Client: The target is a GntR family transcriptional regulator from Bacillales, possibly a single domain of it: MLELTPNLNVNSKKALYVQLYEYIKKEIKDGSIVPFTKLPAKRKLAIHLQVSKNTVEAAYEQLLAEGYIESISRKGYFVCKIEQMLFCMQD

The starting design is an antibody Fv: VH: EVQLVQSGAEVKKPGASVKVSCKASGYTSTRNLFSWVRQAPGQRLEWMGYIVFKDPFEKYNEKFTGRVTITRDTSASTAYMELSSLRSEDTAVYYCARLDFIITEDGVSIKDYWGQGTLVTVSS VL: DIQMTQSPSSLSASVGDRVTITCRASQDIGDNLNWYQQKPGKAPKLLLYYTSNLESGVPSRFSGSGSGTDYTLTISSLQPEDFATYFCQQSFSAPLTFGGGTKVEIK

The two are predicted to dock like this:
């Protein structure tokens, strides 16, 4: 699958979707996930990480809300933000 | 009409440093990635790192950790790649490349621009 | 690091032939796959991005397909200007990595 290898801990008090969101956010901010990269489809990532699709969906929704990724209809989710820069932000 | 023009070929001795420049002219995009890659004779392209347009941010290939520095002078529209502690296996053509990302209702499209290449020869 | 394996390393073909080049990633790269053309002594030129999107000005005889780890570049009817080296590159994860290239030669 992808080189997304978060250490998800089902026994943590932090929800799985928060752990996933924080991991992806960190990888975007440090440049390991390159700007304008397509993220995997939600179902494929859920299978890869052995978590529910709802967990991935919640993580992606948080990334969308904060402007780290953008959803482009029928094309997927694209990385938009690195550090304090927003590539896809609209006025 | 965007052009990337690199500095000329260089001959260096082992242990020296080289600094290659890449001057951009023409239209300037705010959505670009500026990368350095090299190609040794008969070998595949090897990515060295990228910078993000006006952000003081660089990402390097860990293979070159401690030896490569990528910088820019935004007032001169010029990027630089410096490689230190040169070895004979660093002999290669060094390219700068700029990818411009164009966001439309139909998706993200890419336009690439490449410098002409700079041959760096490391010989004793 | 994501390793990119390209096949074949070279091929001989005639004008008008259909040419197929394959590229395999060591991990799923989520369609983040570019194809470049390089002629001797020249810088690379982007042909395709995100697996199947043609860069502006690239002839429609070039097409790309694939998903996951397996990707293909196809030239439907080879032209004289298409004799070059072709290579794939994953654009998902740093360090960005390239295939070993496929040299397409005149038969």
């Amino acid at each position: 699958m992808l080189e997304l290898t978060p250490n998800l801990n089902v026994n943590s008090k932090k929800a799985l979707y928060v752990q996933l969101y924080e991991y992806i956010k960190k990888e975007i901010k440090d440049g390991s996930i390159v700007p304008f990269t397509k993220l995997p489809a939600k179902r494929k990532l859920a299978i890869h990480l052995q978590v529910s699709k709802n967990t991935v969906e919640a993580a992606y929704e948080q990334l969308l809300a904060e402007g780290y990724i953008e959803s482009i209809s029928r094309k997927g989710y694209f990385v938009c933000k690195i550090e304090q820069m927003l590539f896809c932000m609209q006025d | 009409e965007v052009q990337l023009v690199q500095s000329g070929a260089e001959v260096k001795k082992p242990g020296a440093s080289v600094k290659v420049s890449c001057k951009a002219s023409g239209y300037t995009s705010t959505r670009n990635l500026f990368s350095w890659v090299r190609q040794a004779p008969g070998q595949r392209l090897e990515w060295m790192g990228y910078i993000v347009f006006k952000d003081p941010f660089e990402k390097y290939n860990e293979k070159f950790t401690g030896r490569v520095t990528i910088t820019r002078d935004t007032s001169a529209s010029t990027a630089y790649m410096e490689l230190s502690s040169l070895r004979s296996e660093d002999t290669a053509v060094y390219y700068c490349a700029r990818l411009d990302f164009i966001i439309t209702e139909d998706g993200v499209s890419i336009k690439d621009y490449w410098g002409q290449g700079t041959l760096v020869t490391v010989s004793s | 690091d994501i390793q990119m394996t390209q096949s074949p390393s070279s091929l001989s073909a005639s004008v008008g032939d259909r040419v197929t080049i394959t590229c395999r990633a060591s991990q799923d790269i989520g369609d983040n796959l570019n194809w470049y053309q390089q002629k001797p002594g020249k810088a690379p030129k982007l042909l395709l991005y995100y697996t199947s999107n043609l860069e502006s000005g690239v002839p429609s005889r070039f097409s790309g397909s694939g998903s996951g780890t397996d990707y293909t570049l196809t030239i439907s009817s080879l032209q004289p200007e298409d004799f070059a080296t072709y290579f794939c590159q994953q654009s998902f994860s740093a360090p960005l990595t390239f295939g070993g290239g496929t040299k397409v030669e005149i038969k």

How does it sit on the target?

Consultant: All structures and binding effects here are computed; none are measured. Numbering runs sequentially along each chain, not by an antibody scheme. Binder residues carry HC or LC, for heavy or light chain, and the rest are the target's.

Both chains gather around the target loop from G31 to K38. HC Y50 and HC F57 cover the G31 end and nearby I82, HC F101 lies against F36, and the backbone of CDR-L3 hydrogen bonds to S32, V34 and T37. Off to the sides, CDR-L1 meets the target's N-terminus and CDR-H2 reaches M85 and F87.

Client: The first step is HC R31Y. The arginine rests on F36 and hydrogen bonds to the F87 backbone. Does the mutation damage binding?

Consultant: It doesn't; predicted binding is stable. The tyrosine gives up those contacts and settles on M85, which suggests they are replaceable. Only improvements carry forward, so the starting design remains the current lead.

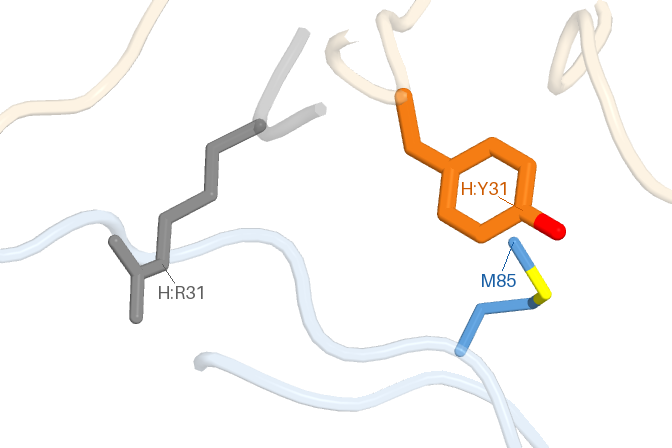
HC R31Y near target M85, with the old binder laid onto the new pose, the old side chain gray, the new one orange and the target blue. Throughout, dashed lines are the polar contacts of just the one model drawn; only those that persist from model to model count as bonds in the text.

Client: HC L33 sits against P35. Does HC L33T raise binding?

Consultant: It doesn't; modelled binding is flat. The smaller, more polar threonine touches F87 instead of P35, apparently an even trade.

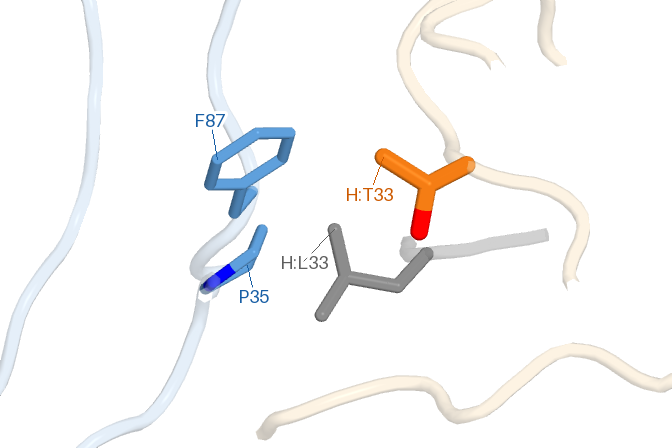
HC L33T with target P35 and F87, the old binder overlaid on the new pose.

Client: HC F57 lies across D30, G31 and I82. After HC F57Y, how well does the antibody bind?

Consultant: Probably less well than before. The tyrosine keeps G31 and I82 and hydrogen bonds to the D30 backbone, but HC Y50 loses touch with I82. Accommodating the hydroxyl may cost more, in packing and in shed water, than the new bond repays.

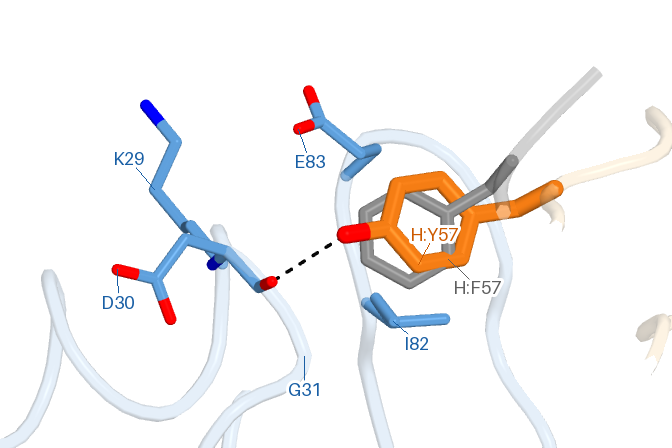
HC F57Y among target D30, G31 and I82.

Client: LC F92 contacts L2, I33 and T37, and its backbone bonds to V34 and T37. If LC F92I were built, would it beat the current lead?

Consultant: Probably not; they're predicted to be even. Isoleucine loses I33 but preserves the other contacts, backbone bonds included, so the aromatic ring seems optional.

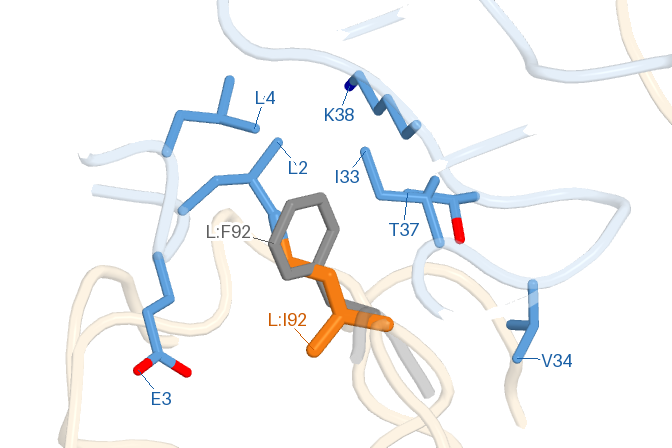
LC F92I with target L2, I33, V34 and T37.

Client: In CDR-H3, HC V108 leans on F78. Does HC V108P hurt binding?

Consultant: It doesn't; predicted binding improves. Proline keeps F78 and adds I72 and K75 on the target's strands. Elsewhere, HC I103 picks up Q90 and HC K59 loses its bond to S32. The compact ring likely fits this surface well, and its restricted backbone may steady the loop. This variant becomes the current lead, and contacts are now described from its slightly shifted pose.

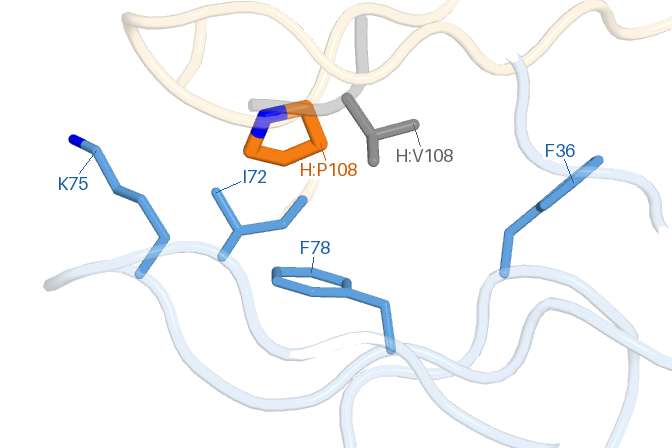
HC V108P with target I72, K75 and F78.

Client: HC K54, in CDR-H2, touches M85. Does reversing its charge with HC K54D strengthen binding?

Consultant: No, the prediction is level. Aspartate touches M85 too, and with an uncharged partner the sign of the charge seems to matter little.

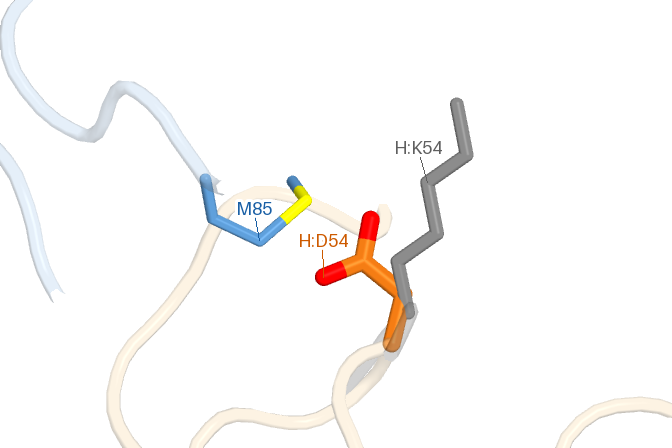
HC K54D beside target M85.

Client: LC F92 now rests against L2 and T37, with a backbone bond to T37. How is binding after LC F92E?

Consultant: Weaker than before, by the prediction. Glutamate only grazes L2, T37 and their neighbors, the backbone bond is gone, and HC D55 leaves M85. Since isoleucine is tolerated, the position probably needs hydrophobic bulk, which a carboxylate that prefers water cannot supply.

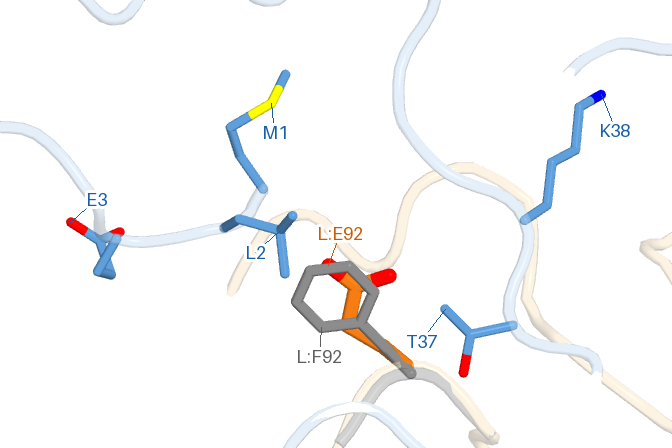
LC F92E with target M1, L2, T37 and K38.

Client: HC F101 nestles among F36, I72, F78 and C88, and pairs backbone to backbone with M89. Would an HC F101E variant outdo the current lead?

Consultant: Probably not; it is expected to fall far short. Glutamate retains only F36. The losses spread along CDR-H3, as HC I102 parts from D91 and HC I103 loses E70 and its own backbone bond to M89. The ring likely anchors the loop in a hydrophobic pocket, where burying a charge is costly.

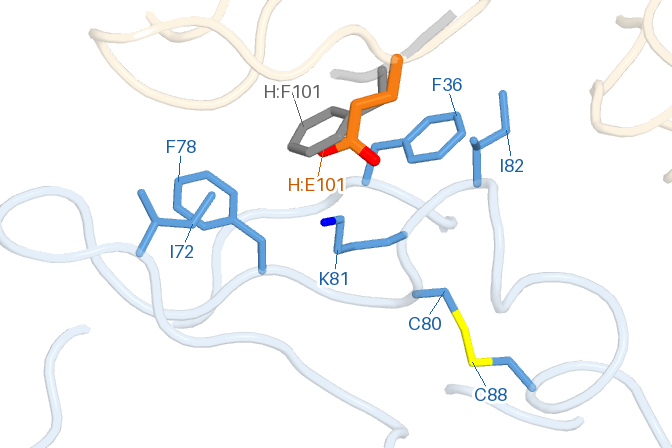
HC F101E among target F36, I72, F78 and C88.

Client: LC S93, in CDR-L3, only brushes S32 and V34. Does LC S93I harm binding?

Consultant: It doesn't; computed binding holds steady. Isoleucine reaches E3 and I33, and LC Q27 gains a bond to the E3 backbone. Laying a nonpolar group against acidic E3 may offset the benefit of filling the space.

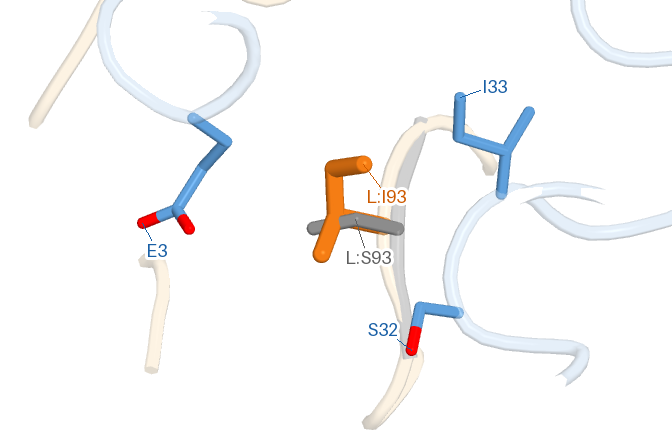
LC S93I with target E3, S32 and I33.

Client: LC Y50, in CDR-L2, lies against K38 and F78 and hydrogen bonds to the F36 backbone. Does LC Y50F improve binding?

Consultant: No, it is predicted to stay about the same. The hydrogen bond goes with the hydroxyl, while the ring still meets K38 and F78. That bond evidently adds little, perhaps because water serves both partners about as well.

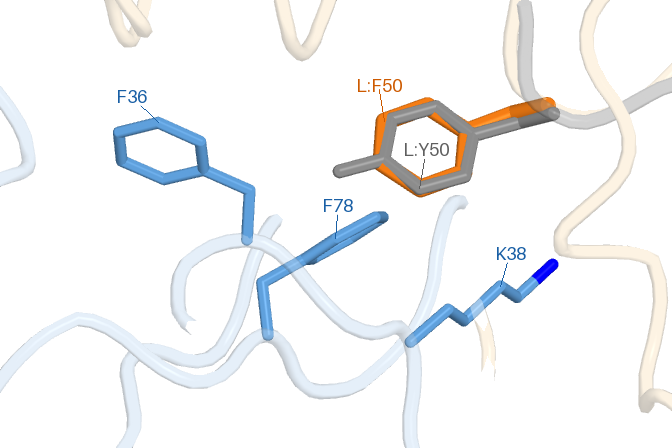
LC Y50F with target F36, K38 and F78.

Client: LC D28, in CDR-L1, touches M1 and forms a salt bridge with K44. How well does the design bind after LC D28N?

Consultant: About as well as before, in the model. Neutral asparagine loses the bridge and hydrogen bonds to the M1 backbone. Either that compensates, or the bridge is worth little to begin with.

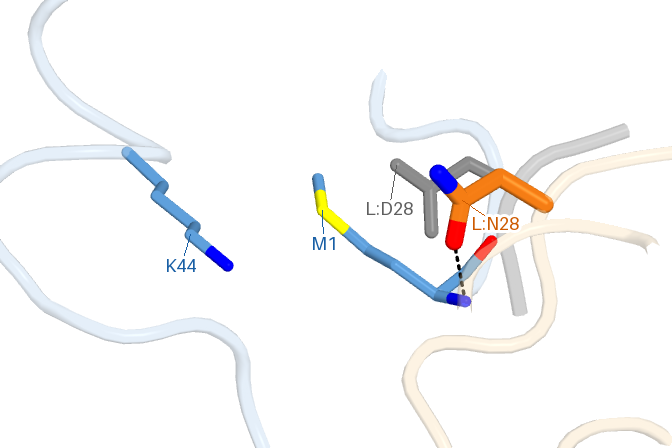
LC D28N with target M1 and K44.

Client: HC L99, in CDR-H3, scarcely reaches F36. Assuming HC L99M were made, would it beat the current lead?

Consultant: Probably not; the prediction is a tie. The longer methionine does settle against F36, but HC F101 and HC I103 lose their backbone bonds to M89. The local gain may be cancelled by a poorer fit further along the loop.

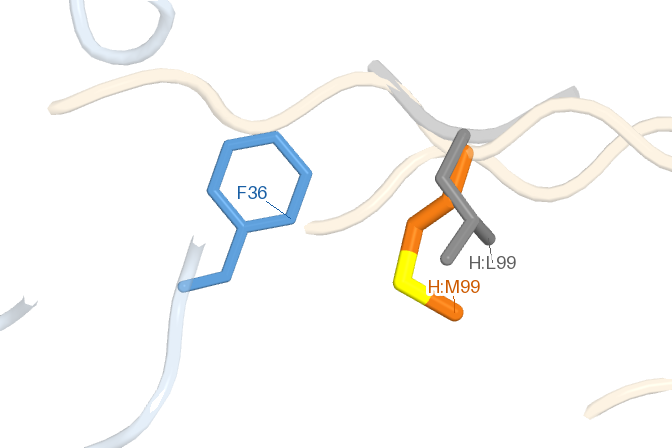
HC L99M beside target F36.

Client: Back at LC S93, with its faint contact to S32 and V34, does LC S93R damage binding?

Consultant: It doesn't; binding is predicted to improve. Arginine lies along E3, hydrogen bonds to its backbone and forms a salt bridge with E27 on a target helix. Nearby, the L2 contact passes from LC F92 to LC D28. Isoleucine also reaches E3 without benefit, so the likely difference is a long, positively charged side chain in an acidic neighborhood. The mutation joins HC V108P in the current lead.

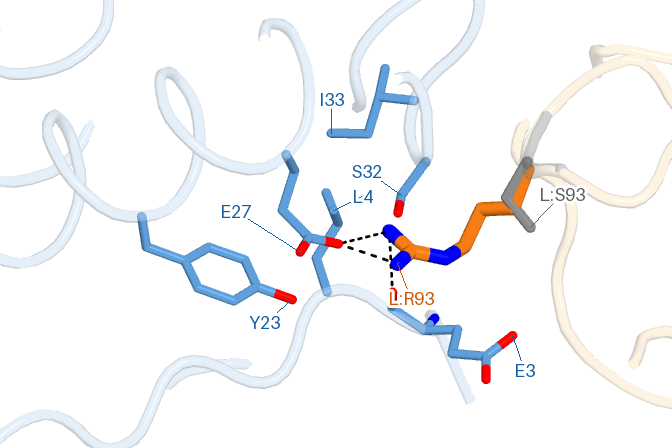
LC S93R with target E3, Y23, E27 and S32.

Client: HC D106, in CDR-H3, just skims K75. Does HC D106G raise binding?

Consultant: It doesn't; expected binding is flat. Glycine is similarly remote from K75, which suggests the aspartate's charge does little for the interface.

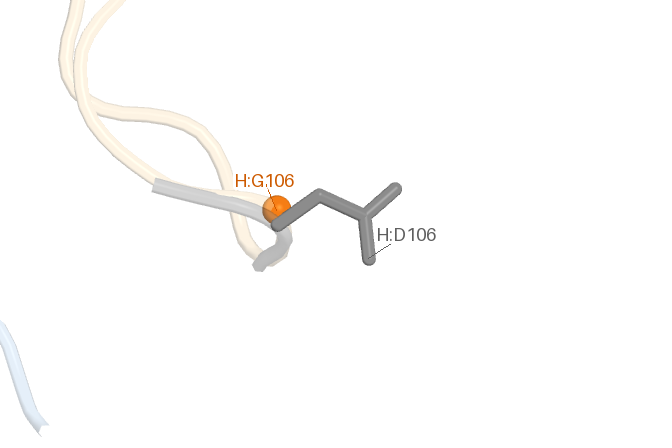
HC D106G, with no target residue near enough to be drawn.

Client: And if that same loosely engaged aspartate becomes hydrophobic, with HC D106L, how is binding?

Consultant: Probably much as before. Leucine also makes only glancing contact with K75. Acidic, tiny and hydrophobic residues are predicted to fare alike, presumably because this position mostly faces solvent.

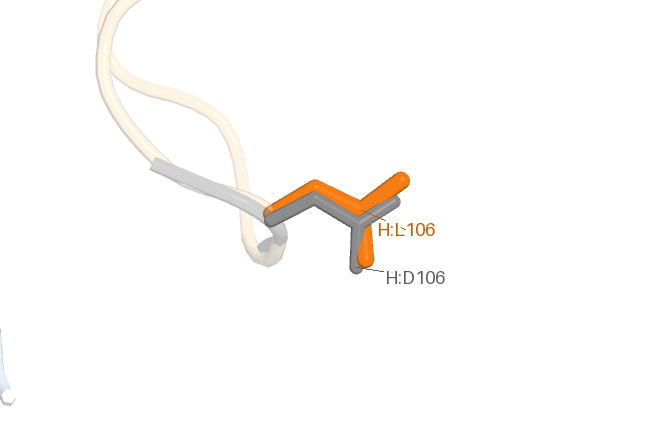
HC D106L, with no target residue within drawing range.

Client: In the current lead, HC R31 rests on M85. Would HC R31F bind the target better?

Consultant: Probably not; they come out even in the prediction. Phenylalanine covers M85 and L86, while HC Y50 slips off V34 and I82, and LC Q27 loses its bond to E3. As with tyrosine, an aromatic ring here seems to rearrange contacts without a net gain.

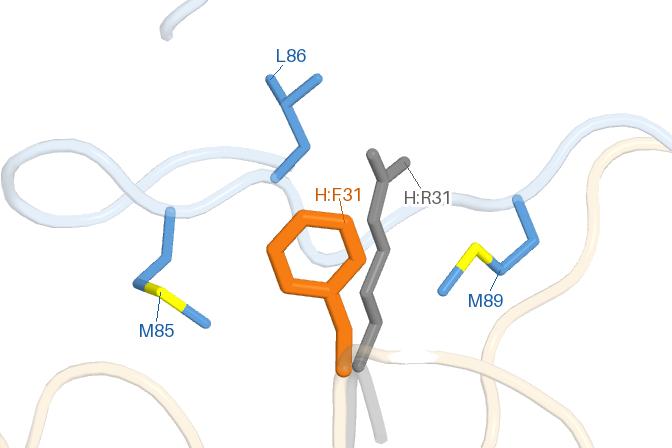
HC R31F with target M85, L86 and M89.

Client: LC Y50 still meets K38 and F78 and bonds to the F36 backbone. Does LC Y50I weaken binding?

Consultant: It doesn't; modelled binding is stable. Isoleucine loses the hydrogen bond but fits against F36, K38 and F78, with some reshuffling of HC contacts. Taken with the phenylalanine result, this suggests that hydrophobic bulk is enough here.

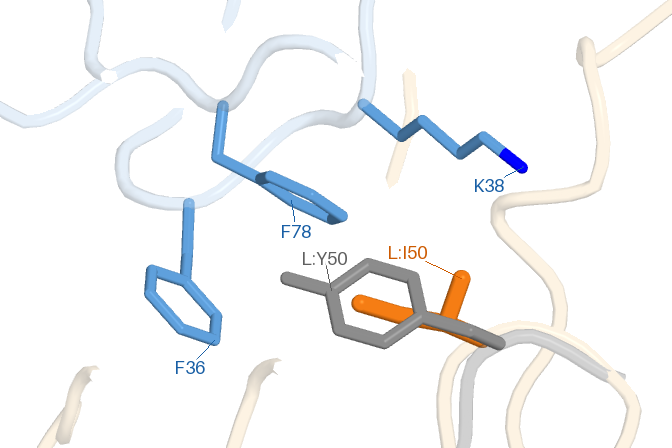
LC Y50I with target F36, K38 and F78.

Client: Which design is best overall?

Consultant: The one carrying HC V108P and LC S93R, which is predicted to bind far better than the start and has a confidently modelled interface: VH: EVQLVQSGAEVKKPGASVKVSCKASGYTSTRNLFSWVRQAPGQRLEWMGYIVFKDPFEKYNEKFTGRVTITRDTSASTAYMELSSLRSEDTAVYYCARLDFIITEDGPSIKDYWGQGTLVTVSS VL: DIQMTQSPSSLSASVGDRVTITCRASQDIGDNLNWYQQKPGKAPKLLLYYTSNLESGVPSRFSGSGSGTDYTLTISSLQPEDFATYFCQQSFRAPLTFGGGTKVEIK

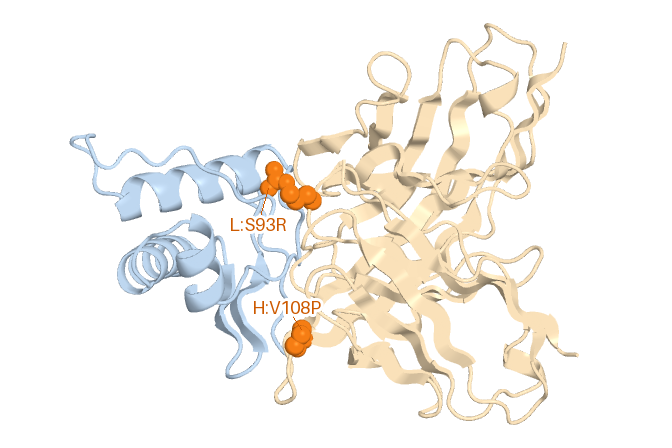
The whole final complex, with the target pale blue, the binder pale orange and the side chains that differ from the start as orange spheres.

Client: So what does this target want from a binder?

Consultant: The predictions favor hydrophobic coverage of the patch formed by F36, I72, F78 and C88, with phenylalanine at HC 101 as the anchor and proline at HC 108 against the adjoining strands. On the LC side, they favor arginine at LC 93, reaching E3 and E27, and a hydrophobic residue at LC 92, where phenylalanine and isoleucine both serve. HC 57 prefers phenylalanine to tyrosine, whereas LC 50 accepts tyrosine, phenylalanine or isoleucine.

The best design also has backbone hydrogen bonds from CDR-L3 to S32 and T37, and from CDR-H3 to M89 and D91, though no step isolates their worth. HC 31, 33, 54, 99 and 106 and LC 28 tolerate the mutations tried, without predicted gain.

The predictions argue against putting an acidic side chain into the hydrophobic sites at HC 101 or LC 92, and against adding a hydroxyl at HC 57. A new contact is not enough in itself: they favor side chains that match the local chemistry while leaving the hydrophobic anchors seated.